The target is homoserine kinase from Eubacteriales. Its site is a mostly helical surface with a hydrophobic patch bordered by charged and polar side chains.

Target sequence: MNKFRYIDRDILCKYDLSEEFFAKLSLEIEDIIPLRKVFVLLTNEGKKILKLIDSSEERILFINEALNYIYKEYNDVLSYYVNKDGKIVHHFRENTYVLLDMIEGREATFTNPIEIEMCAKSIANMHKASKGIFNKLNGDIVKGNLGEYLPYQFNKAKEDLDNIKEYVKRFRHKDEFDKIFLENVDNNIYQIQKAIELLAMCEYNSMLEDFNKRVLCHNDLAHHNFIIDGDRVKIIDFDYCKIDTRAVDVANYVIRVIKNSYYDISKFKLVLDSYNSIEKLSKQEIKLIYSIISFPRDFVTIVRDYYYKQKKWDYEVFLNRLNDKISNENYRKDLIENFIVEMNQYFY

Starting 93-residue minibinder: MSEEEKKELEKQLREALKIFKEKAKEAKKRIEERKAKGETPKSEKENKKDEKQYKRYLRYQAAARYYIKGLQDPEKSDQYAELAALALVVYRD

Binder helix 3 covers the target's Leu198, Met201, Ile340 and Met343, while helix 2 faces its acidic Asp334 and Glu337. Throughout, residues numbered above 93 are the target's, and the rest are the binder's unless stated otherwise. All structures and outcomes are computed, so they are plausible estimates rather than measurements. Each candidate modifies the incumbent, the best design so far.

## Candidate 1

Glu22 in helix 1 has no steady target contact, Tyr66 rests against Val341, Tyr91 meets Glu337 and Ile340, and tail residue Arg92 bonds with Tyr190, Lys194 and Glu197. Is the combination E22K, Y66K, Y91K and R92F affinity-enhancing, affinity-reducing or neutral?

Prediction: Strongly affinity-reducing. No reliable binding arrangement emerges. Losing two aromatic contacts and a salt bridge together may be responsible.

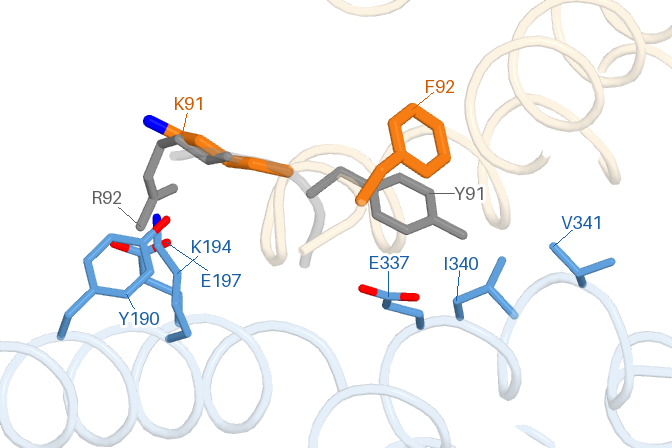
Y91K and R92F near target Tyr190, Glu197, Glu337 and Ile340, with old side chains gray, new ones orange and target residues blue. Throughout, dashed lines are the polar contacts of just the one model drawn; some don't hold up in repeat predictions, and the text doesn't count them.

## Candidate 2

Tyr60 in helix 2 lies against Glu337 and hydrogen-bonds to it. Does Y60R sacrifice binding strength?

Prediction: No, strength improves, and Y60R is carried forward. Arg60 forms a salt bridge with Glu337, while Arg59 loses its own bridge to that residue. Position 60 seems well placed to answer this negative charge with a positive one.

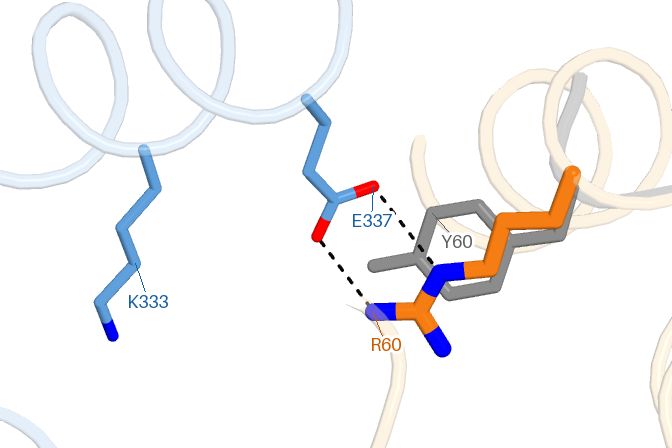
Y60R beside target Lys333 and Glu337.

## Candidate 3

Arg56 and Arg59 both pair with Asp334. In helix 3, Gln79 contacts Asn344 and Phe347, and Val89 touches Lys194, Glu197 and Leu198. Do R56K, R59H, Q79F and V89K give the target a stronger partner than the incumbent?

Prediction: No, a far weaker one. The binder cannot be placed with confidence. Mostly neutral histidine probably replaces arginine poorly, and lysine may be unwelcome beside Leu198, though neither effect is isolated.

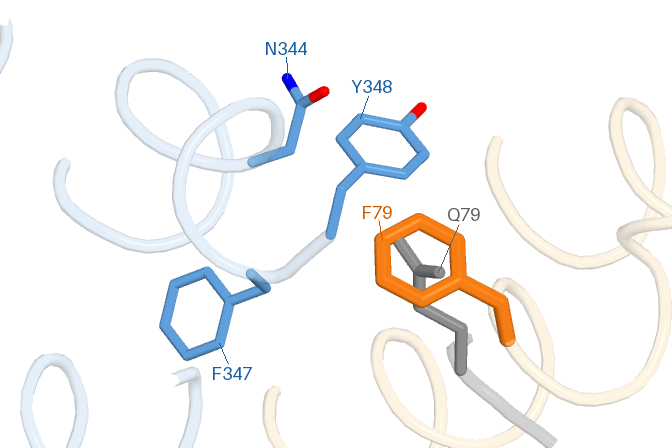
Q79F beside target Asn344, Phe347 and Tyr348.

## Candidate 4

Lys18 and Phe20 in helix 1 and Lys52 in helix 2 make no lasting target contact. How would you classify K18P, F20W and K52W together: affinity-enhancing, affinity-reducing or neutral?

Prediction: Affinity-enhancing, and all three are kept. Trp52 lays its broad ring against Asn330, Tyr331 and Asp334, while Pro18 and Trp20 gain no steady contact. The enlarged interface is the likeliest explanation, but the substitutions arrive together. Proline usually strains a helix and may simply be a passenger.

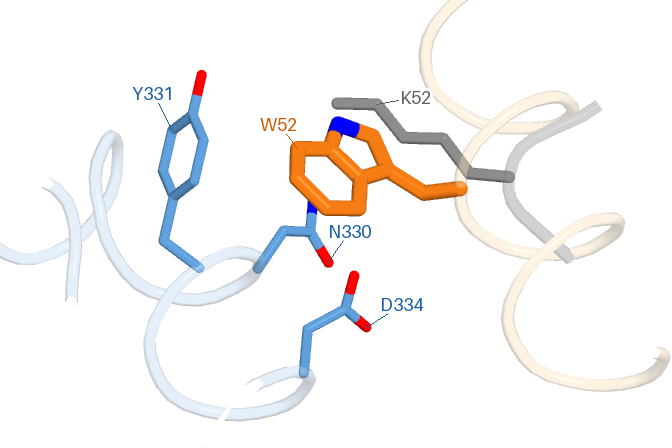
K52W beside target Asn330, Tyr331 and Asp334.

## Candidate 5

Tyr80 grazes Asn344, Val90 nestles among Leu198, Tyr290, Ile336 and Glu337, and Arg92 engages Tyr190, Lys194 and Glu197. Do Y80L, V90M and R92M cost binding strength?

Prediction: Yes, strength is sacrificed. Leu80 has no steady contact, Met90 trades Ile336 and Glu337 for packing against Lys194 and Ile340, and Met92 keeps only a backbone hydrogen bond to Lys194. The missing Glu197 salt bridge and the altered fit at position 90 are plausible causes.

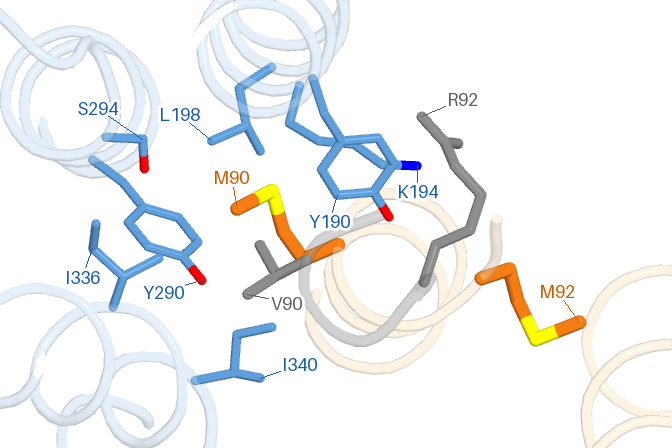
V90M and R92M near target Tyr190, Lys194, Leu198 and Tyr290.

## Candidate 6

Trp52 covers the Asn330 region, while Arg60, Val90 and Tyr91 all contact Glu337. Would W52N, R60P, V90I and Y91R make a stronger partner?

Prediction: No, a much weaker one. No dependable complex appears. Proline removes the Arg60 salt bridge and may distort helix 2, and the loss of two aromatic rings could add to that.

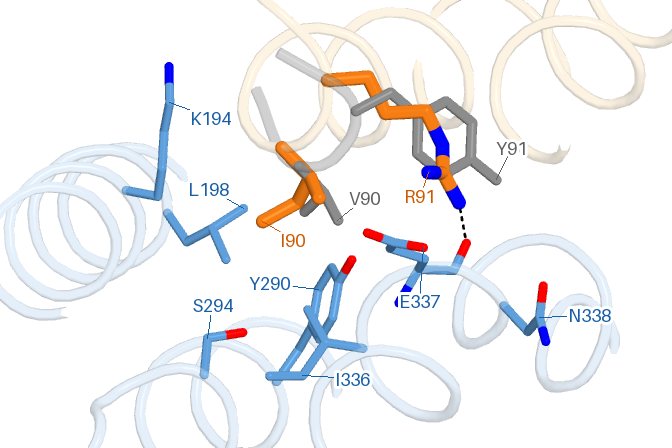
V90I and Y91R near target Leu198, Tyr290, Ile336 and Glu337.

## Candidate 7

Arg59 pairs with Asp334, Gln79 hydrogen-bonds to Asn344 and Tyr348, Glu82 bridges Lys283 and Lys287, and the Asp93 backbone bonds to Tyr190. Do R59H, Q79W, E82D and D93A enhance affinity, reduce it or leave it unchanged?

Prediction: They reduce it sharply. The binder's position becomes uncertain. Histidine and the shorter aspartate may weaken salt bridges on both helices, and tryptophan may be too bulky at position 79.

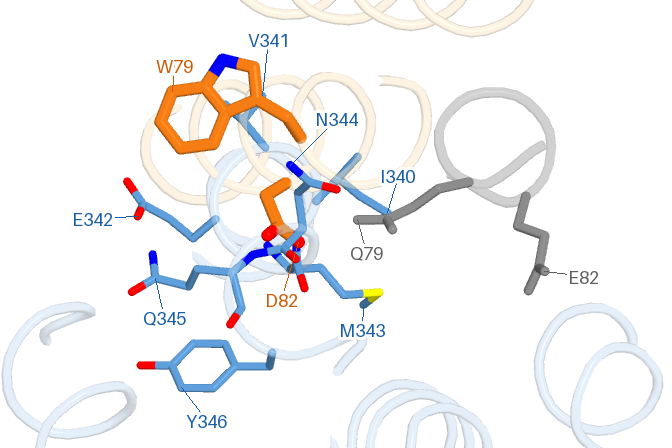
Q79W and E82D overlaid on the incumbent's pose, with target residues Ile340 through Tyr346.

## Candidate 8

Along helix 2, Arg56 pairs with Asp334, Arg60 pairs with Glu337, and Tyr67 hydrogen-bonds to the Ile340 backbone. Is binding strength sacrificed by R56D, R60L and Y67R?

Prediction: Yes, a great deal of it. There is no trustworthy pose to inspect, but removing two salt bridges and adding a negative charge probably suits this acidic stretch badly.

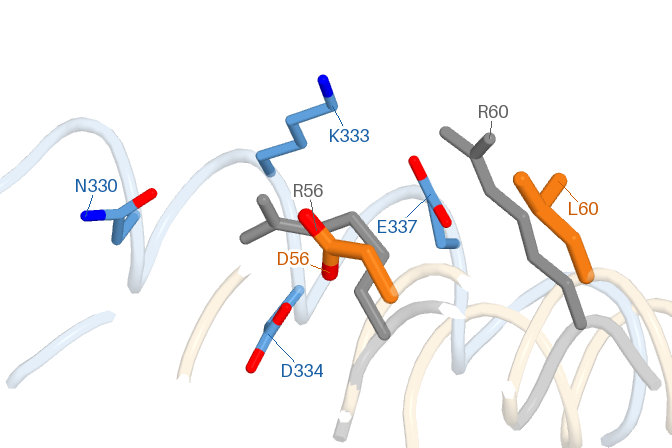
R56D and R60L overlaid on the incumbent's pose, near target Lys333, Asp334 and Glu337.

## Candidate 9

Val90 sits in the hydrophobic patch, Tyr91 leans on Glu337, and Arg92 pairs with Glu197. Can you tell whether V90N, Y91D and R92Y give the target a stronger partner?

Prediction: They give it a far weaker one. No convincing placement is found. Likely penalties include polar asparagine beside Leu198, aspartate near the like-charged Glu337, and the lost salt bridge.

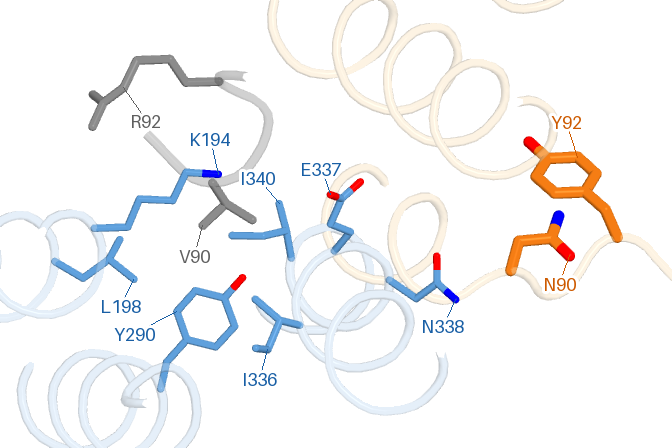
V90N and R92Y overlaid on the incumbent's pose, near target Lys194, Leu198, Tyr290 and Glu337.

## Candidate 10

Arg56 bridges to Asp334, Leu83 fits against Met343, Asn344 and Phe347, and Val89 meets Lys194, Glu197 and Leu198. Is the variant with R56N, L83F and V89S affinity-enhancing, affinity-reducing or neutral?

Prediction: Strongly affinity-reducing. The binder moves to another surface, where Phe83 meets the target's Glu58, Leu61, Phe62 and Ile141. The shift suggests that a larger ring, a small polar serine and one less charge together fit the original site poorly.

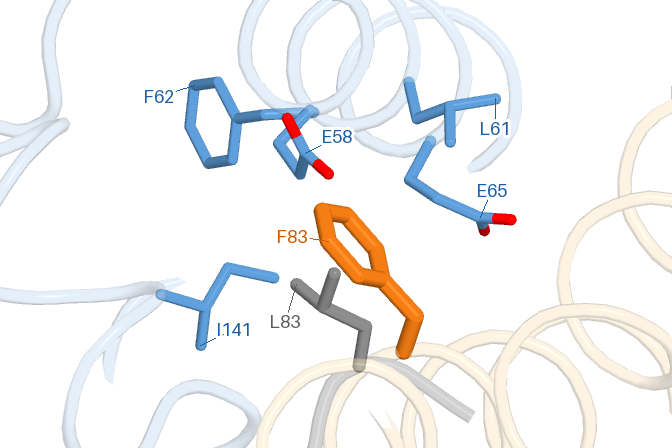
L83F near target Glu58, Leu61, Phe62 and Ile141, with the incumbent overlaid on the candidate's pose.

## Candidate 11

Lys49 in helix 2 has no steady contact, Tyr67 bonds to the Ile340 backbone, Gln79 bonds to Asn344 and Tyr348, and Leu83 touches Met343, Asn344 and Phe347. Do K49Q, Y67I, Q79G and L83I sacrifice binding strength?

Prediction: No, strength improves, and all four join the incumbent. Gln49 hydrogen-bonds to Asn330. Ile83 keeps leucine's neighbors and adds Ile340, which Ala87 now touches too, while Ile67 and Gly79 only brush the target. The added packing and new bond may outweigh the lost hydrogen bonds, though no single substitution can be credited.

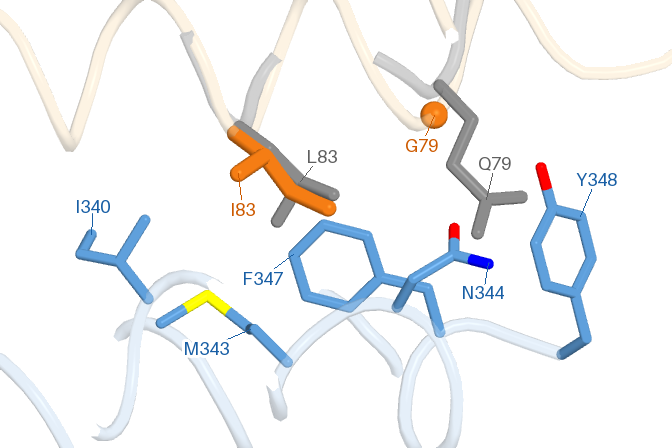
L83I and Q79G near target Ile340, Met343, Asn344 and Phe347.

## Candidate 12

Trp52 contacts Asn330, Lys333 and Asp334, Tyr66 touches Val341, Leu86 meets Leu198, Met201 and Met343, and Asp93 bonds to Tyr190. Do W52Y, Y66F, L86V and D93W yield a stronger partner?

Prediction: No, a weaker one. Phe66 retains Val341, but Tyr52 loses Lys333, Trp93 merely skims Tyr190, and the Gln49 hydrogen bond disappears. Val86 exchanges Met201 for Tyr290 and Ile340. Several small losses may be adding up.

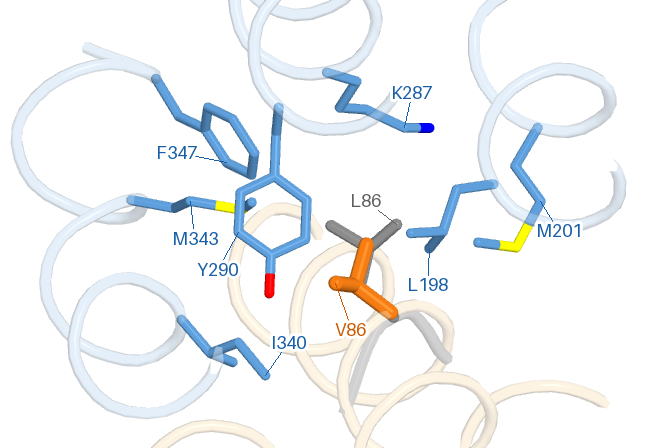
L86V among target Leu198, Met201, Tyr290, Ile340 and Met343.

## Candidate 13

Gln49 bonds to Asn330, Arg56 now pairs with Glu337, Ala63 grazes Val341, and Leu86 occupies the hydrophobic patch. Would you call Q49Y, R56N, A63R and L86I affinity-enhancing, affinity-reducing or neutral?

Prediction: Affinity-reducing. Arg63 gains contacts with Asn338 and Val341, but Tyr49 loses the hydrogen bond and Asn56 the salt bridge. Ile86, like Val86, gives up Met201 for Tyr290 and Ile340. Leucine's shape may therefore fit better, although neither replacement is tested alone.

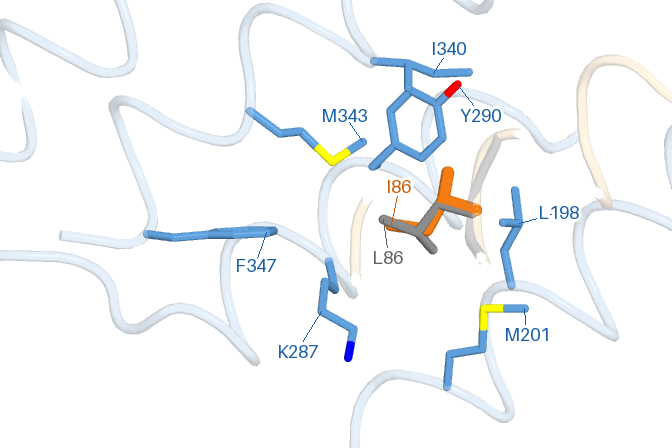
L86I among target Leu198, Met201, Tyr290, Ile340 and Met343.

## What the target wants

Candidate 11 is the best design overall, with a confidently modelled interface and far better predicted binding than the start. It carries K18P, F20W, K49Q, K52W, Y60R, Y67I, Q79G and L83I.

Final sequence: MSEEEKKELEKQLREALPIWKEKAKEAKKRIEERKAKGETPKSEKENKQDEWQYKRYLRRQAAARYIIKGLQDPEKSDGYAEIAALALVVYRD

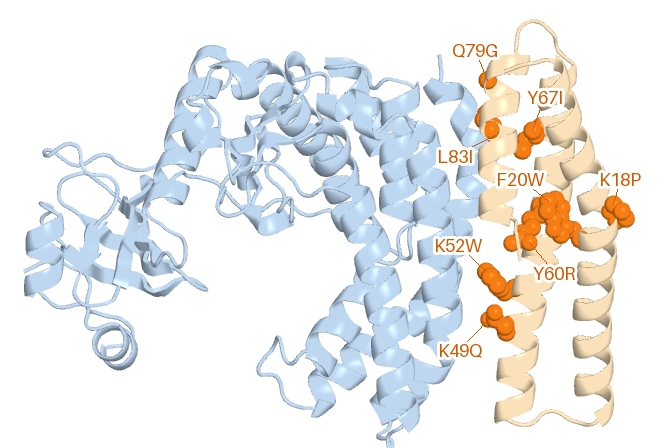
The final complex, with the target pale blue, the binder pale orange and side chains that differ from the start as orange spheres.

The predictions favor aliphatic side chains along binder helix 3, with Ile83, Leu86, Ala87, Val89 and Val90 covering the hydrophobic patch and aromatic Tyr91 alongside. Complementary charges flank them, Glu82 facing the target's Lys283 and Lys287, and Arg92 its Glu197.

On helix 2, they favor arginines at 56, 59 and 60 opposite the target's Asp334 and Glu337, with only Arg60 tested in isolation. Tryptophan at 52 and a hydrogen-bonding glutamine at 49 extend the interface toward Asn330.

They disfavor combinations that strip away these salt bridges, put acids near the target's acidic stretch, make position 89 or 90 polar, or introduce large rings at 79 or 83. Each warning rests on grouped substitutions, so no one change can take the blame.